Engineer: The target is an Hcp1 family type VI secretion system effector from Acidobacteriaceae.

Target sequence: MAVDFFLELDEINGESKDAKHTDQITIQSFSWGARQHTSVSGTGGSGAGRATLADLMVTKEYDASSGPIYKALLLGTHIKTGVLSAVKSGGDGSAFLTISLGELFITSIQIGASNETPTESVTFSYNHIETAYMQQMENGQIQAKAPVIYDLKANQVS

Starting minibinder: DDLLDDYSPEELITMARNRYRRIRAAAREARENPGASLDIYSALRFRIAGLIHFVRRALEKILQ

The two are predicted to dock like this:
Amino acid sequence: MAVDFFLELDEINGESKDAKHTDQITIQSFSWGARQHTSVSGTGGSGAGRATLADLMVTKEYDASSGPIYKALLLGTHIKTGVLSAVKSGGDGSAFLTISLGELFITSIQIGASNETPTESVTFSYNHIETAYMQQMENGQIQAKAPVIYDLKANQVS
Amino acid sequence: DDLLDDYSPEELITMARNRYRRIRAAAREARENPGASLDIYSALRFRIAGLIHFVRRALEKILQ
Repeated sequence: MAVDFFLELDEINGESKDAKHTDQITIQSFSWGARQHTSVSGTGGSGAGRATLADLMVTKEYDASSGPIYKALLLGTHIKTGVLSAVKSGGDGSAFLTISLGELFITSIQIGASNETPTESVTFSYNHIETAYMQQMENGQIQAKAPVIYDLKANQVS
Repeated sequence: DDLLDDYSPEELITMARNRYRRIRAAAREARENPGASLDIYSALRFRIAGLIHFVRRALEKILQ
């Protein structure tokens, strides 16, 4: 089952023609992760280490968004919001997974090509991240699971 | 000097309209799927905040 990914960035358009994701950035893949650092071994200290959240990394073909993304990196532009949507191909265009980001910066760009349309990887830092999953029930209804919310400035999970 | 300098007023208006249309669609979907409320509100909240910010910045560019 194929999945389409779309990224909506404040102030930056892509080229998507998808009816529910028009002019969003078409994404080939994304990668995100989190790691817990703990010092529970041997010290009576705290097992309450601080989680480290990775920058979001996406890969995409070079398109209309690439210039503005590069400009934003060079200027250190603050991007207010981003929403990455995962959509099942051939469905009604509704996302089954969203990753919503607040207060983003472009942290890296790497562009490469080999006799085909250039592709690039782009990484984003952020101050807020919320992940949300929308389970499709057998009766065709959508049930959203409670989002996981992390605020890096406040170091809070909700 | 910033990203919005590269867009014409017509492009800025189109970008705002498209973002507004997506918010309306998400709100309608939330109304039709009450069991999905929290998850839909998460992305919707971000989209609304983004649109408000975008409109303010776009107006500043158009009106100066």

Analyst: All structures and outcomes here are computed predictions, with no experiment to confirm them.

Engineer: What does the mutation D6F do?

Analyst: Binder loop residue D6 forms a salt bridge with target K71. With phenylalanine, computed binding goes up sharply, and this variant becomes the parent. The ring rests against target G67, P68 and K71, suggesting that covering this helical patch is worth more than the charge pair.

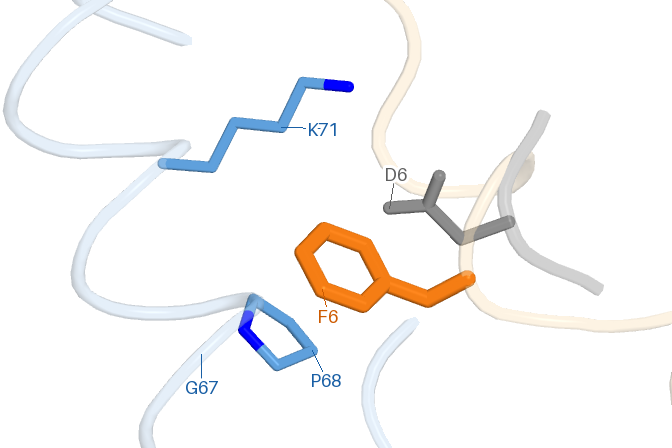
D6F beside target G67, P68 and K71, with the old side chain gray, the new one orange and target residues blue. In every panel, a dashed line is a polar contact in that particular model; the description keeps to bonds found in a majority of the models.

Engineer: And R19A, in the binder's first helix?

Analyst: R19 hydrogen-bonds to target N13 and the backbone of L9 and I12. Predicted binding is much weaker with alanine. It makes no lasting contact, presumably because a methyl group has neither the reach nor the hydrogen-bond donors.

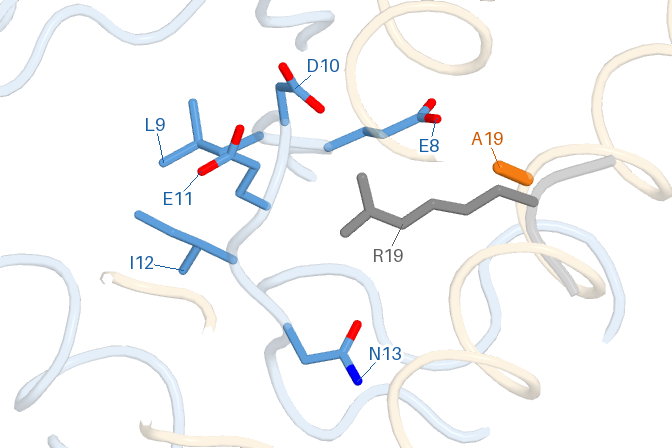
R19A with target L9, I12 and N13.

Engineer: What about L38A, in the second helix?

Analyst: L38 only grazes target A144. Computed binding is essentially unchanged, so the parent stays. Alanine has no stable contact, but there was probably little to lose.

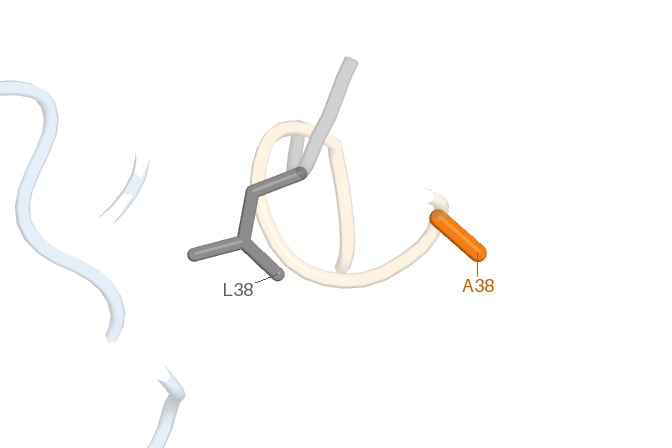
L38A, with the old binder overlaid on the new pose and no target residue near enough to draw.

Engineer: How does R19L/L38Y fare?

Analyst: It replaces both the arginine bonded to target L9, I12 and N13 and the leucine skimming A144. The pair is predicted to impair binding severely, and no reliable bound arrangement emerges. Leucine's inability to make arginine's hydrogen bonds is a plausible cause, though L38Y may contribute.

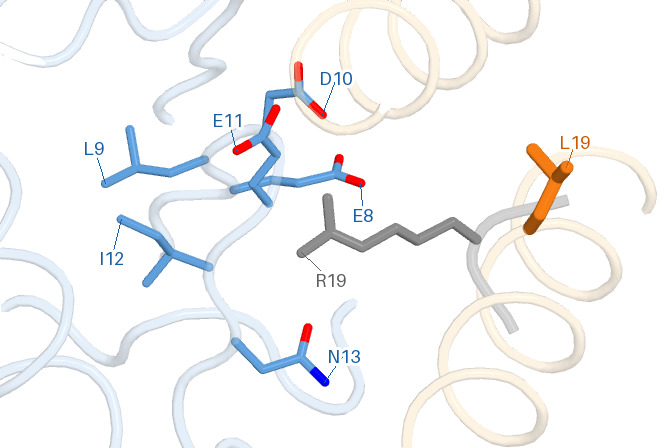
R19L overlaid on the earlier design's pose, near target L9, I12 and N13.

Engineer: And R19Y alone?

Analyst: The same bonds to target L9, I12 and N13 are at stake. Tyrosine is expected to reduce affinity greatly. The binder cannot be placed with confidence; a ring with one hydroxyl is probably a poor substitute for arginine's flexible, charged donor group.

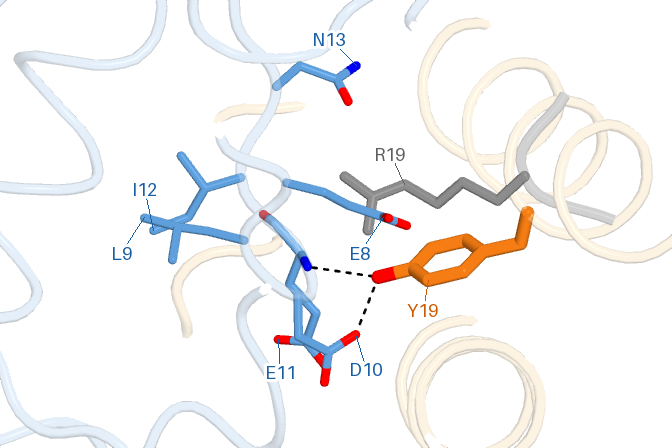
R19Y with target residues E8 through N13.

Engineer: What happens with H53R?

Analyst: H53, in the binder's second helix, hydrogen-bonds to target D10 and E11 and leans on K80. The variant is predicted to bind far more weakly. Arginine keeps K80, forms a salt bridge with D10 and bonds to target T81, but loses the bond to E11. The compact histidine may fit this acidic loop better.

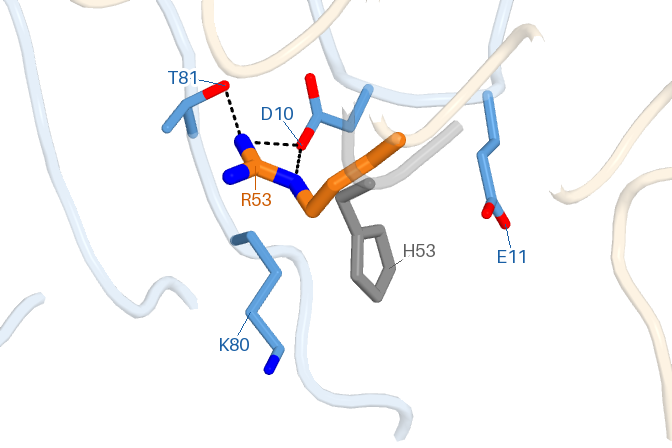
H53R with target D10, E11, K80 and T81.

Engineer: What about A36K/S37A?

Analyst: In the second helix, A36 touches target I142, while S37 has no regular partner. Together the mutations are predicted to improve binding, and both enter the parent. Lysine lies against target M134 as well as I142, and A37 still has no partner. Lysine's long carbon chain may add packing and alanine may stabilize the helix, but the trial cannot separate them.

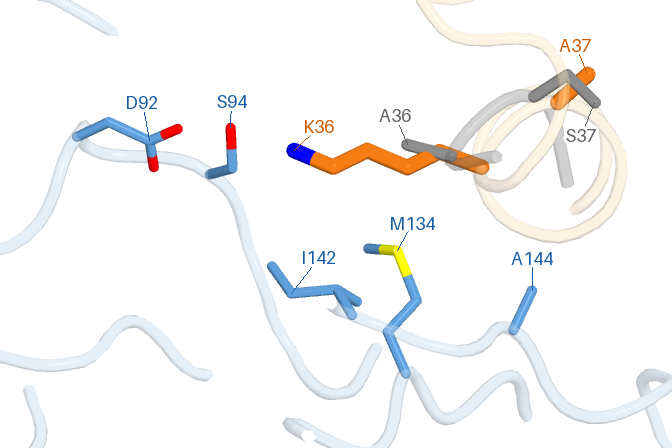
A36K/S37A with target D92, S94, M134 and I142.

Engineer: And R45N on that parent?

Analyst: R45, in the same helix, forms a salt bridge with target E130. Computed binding goes down. Asparagine holds no contact, probably being too short, and it lacks the complementary charge.

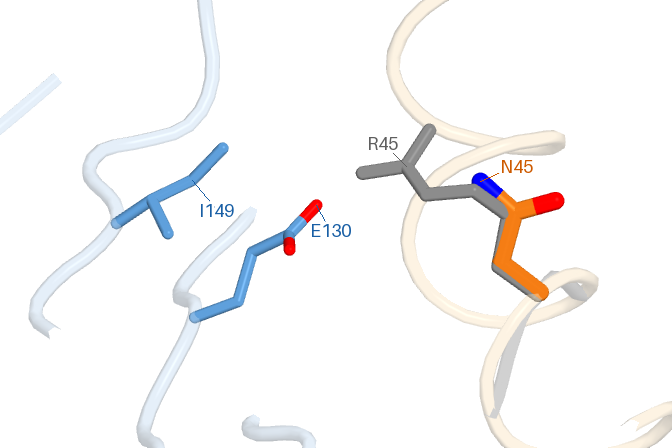
R45N with target E130 and I149.

Engineer: How about S42K/H53D?

Analyst: Binder S42 hydrogen-bonds to target E130 and touches P147, while H53 engages target D10, E11 and K80. Predicted binding is far weaker, with no trustworthy pose. Lysine might crowd a small site, and aspartate might repel the acidic loop; either or both could be responsible.

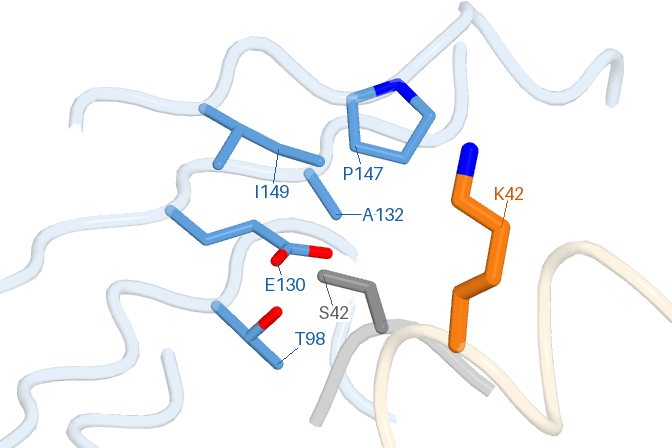
S42K overlaid on the earlier design's pose, near target T98, E130 and P147.

Engineer: What does F6M do?

Analyst: F6 covers target G67, P68 and K71. Methionine is expected to reduce affinity. It reaches the same residues, so the contacts alone do not explain this, though a flat, rigid ring may cover them better.

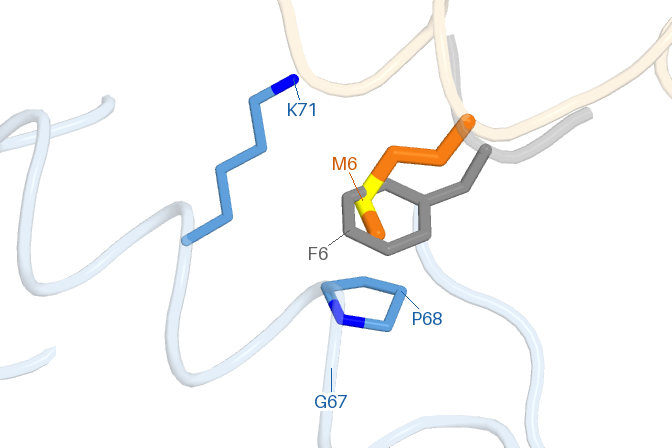
F6M with target G67, P68 and K71.

Engineer: And M15Y?

Analyst: M15, in the first helix, sits against target N13. The mutation is predicted to impair binding. Tyrosine touches target N13 and D23, while binder R19 trades its hydrogen bonds for a salt bridge with target E8. The bulkier ring seems to disturb its neighbors.

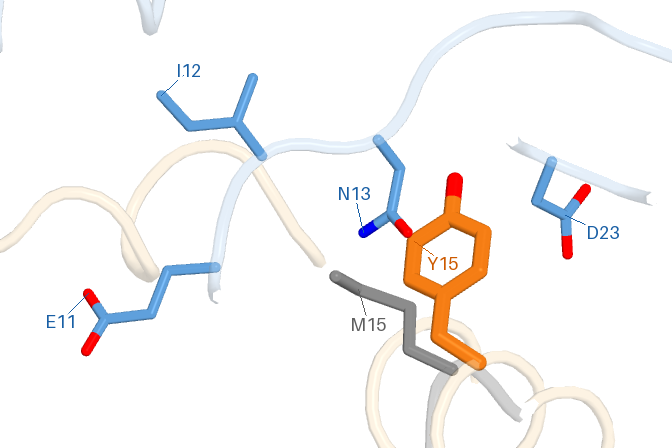
M15Y with target E11, I12, N13 and D23.

Engineer: What comes of L3W/F6D?

Analyst: Binder loop residue L3 nestles among target I12, P68, K71, A72 and T77, next to F6 on G67, P68 and K71. Computed binding drops steeply, and the pose is uncertain. Restoring aspartate presumably forfeits the earlier gain from phenylalanine. Tryptophan may also be too large, but its effect is not isolated.

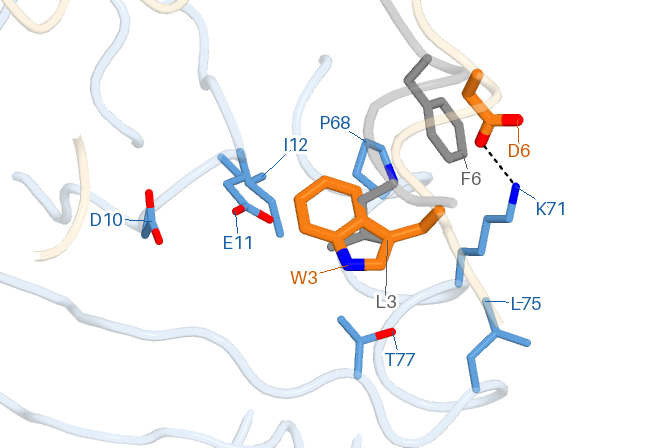
L3W/F6D with target I12, P68, K71 and T77.

Engineer: What does H53R do now that the parent carries A36K/S37A?

Analyst: The histidine still bonds to target D10 and E11 and touches K80. Again, predicted binding is much weaker. Arginine pairs with D10 and keeps K80 but misses E11, supporting the idea that geometry matters more here than added charge.

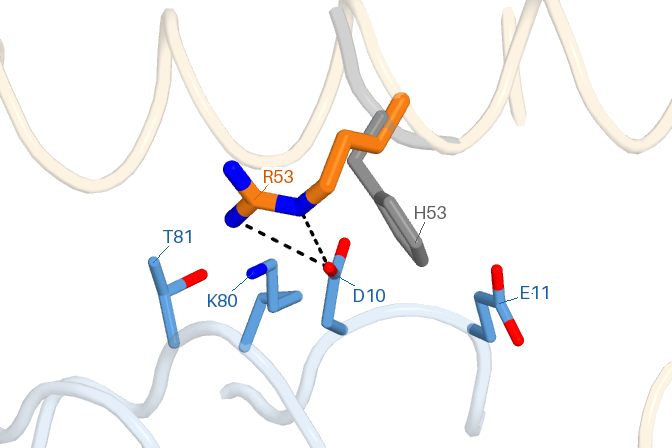
H53R with target D10, E11, K80 and T81.

Engineer: And L4K?

Analyst: L4, in the binder's opening loop, lies against target E11. This variant is predicted to bind more weakly. Despite its opposite charge, lysine forms no lasting contact, and binder L3 loses target K71 and A72. Leucine may help seat the whole loop.

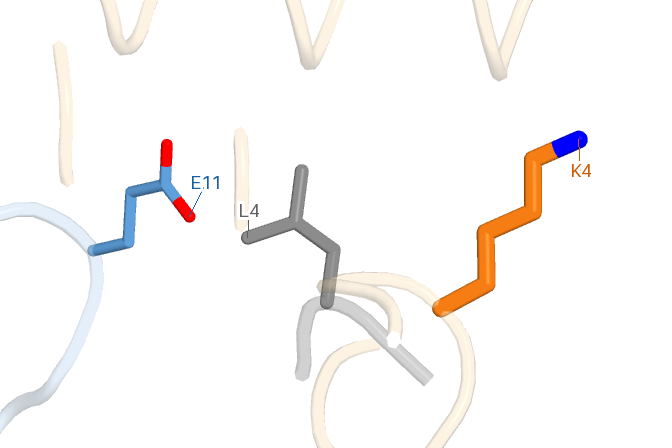
L4K with target E11.

Engineer: How does D39I fare?

Analyst: D39, in the second helix, rests on target A132, M134 and A144. Isoleucine is expected to enhance affinity and is carried forward. It keeps those contacts and adds target F96, L97, T98 and Y133. A branched hydrocarbon probably suits this largely nonpolar strand surface better than a carboxylate does.

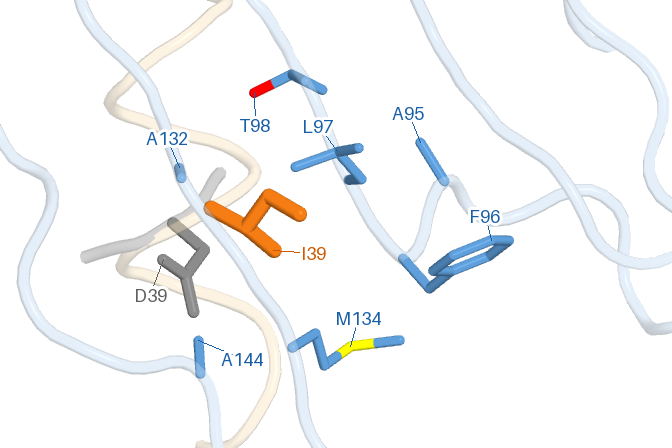
D39I with target F96, L97, T98, A132, M134 and A144.

Engineer: What about M15Y/K36L?

Analyst: M15 touches target N13. In this parent, K36 lies on target M134 and I142, forms a salt bridge with D92 and bonds to S94, though it is near the like-charged K20. Computed binding goes down a long way. Leucine keeps only the packing. Tyrosine touches target E11 and N13 and bonds to the E11 backbone, while binder F6 loses target G67. Both the lost polar contacts and the disturbance around tyrosine may contribute.

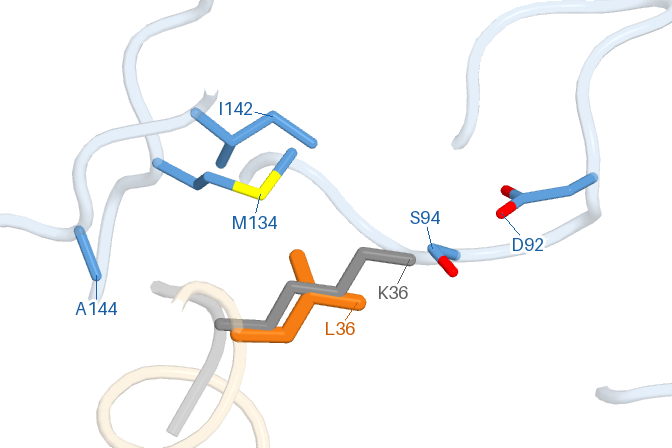
K36L with target D92, S94, M134 and I142.

Engineer: And R19E?

Analyst: R19 still bonds to target N13 and the backbone of L9 and I12. Reversing its charge is predicted to impair binding greatly, leaving no dependable pose. Glutamate cannot donate those bonds and may be repelled by target E8, D10 and E11.

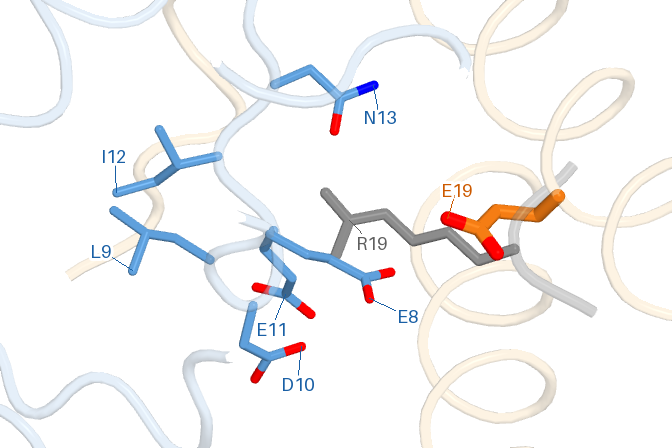
R19E with target residues E8 through N13.

Engineer: Which design is best overall?

Analyst: The one carrying D6F/A36K/S37A/D39I, which has a confidently modelled interface and is predicted to bind far more tightly than the start.

Its sequence: DDLLDFYSPEELITMARNRYRRIRAAAREARENPGKALIIYSALRFRIAGLIHFVRRALEKILQ

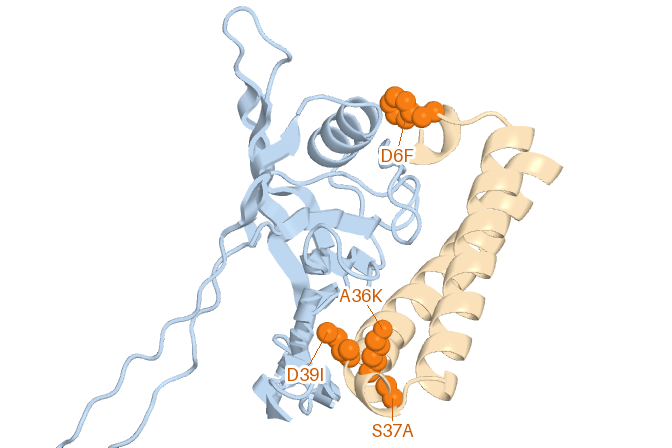
The final complex, with the target pale blue, the binder pale orange and the side chains changed by D6F/A36K/S37A/D39I as orange spheres.

Engineer: So what does this target want from a binder?

Analyst: The predictions favor nonpolar side chains on two surfaces. The target helix around P68 and K71 takes binder L3 and an aromatic ring at position 6, with L4 alongside. The target strands take a branched hydrophobic residue at 39, along with F46, which no trial varies. Binder position 38 seems to matter little.

Elsewhere they favor specific polar partners: arginine at 19 for the target backbone at L9 and I12, histidine at 53 for target D10 and E11, and arginine at 45 for target E130. Lysine at 36 and serine at 42 also appear suitable, though that evidence comes only from paired mutations.

They argue against replacing binder R19 or H53, putting aspartate at 6 or 39, or placing tyrosine at 15. Nor does a nearby target acid always call for more positive charge, since both L4K and H53R weaken predicted binding.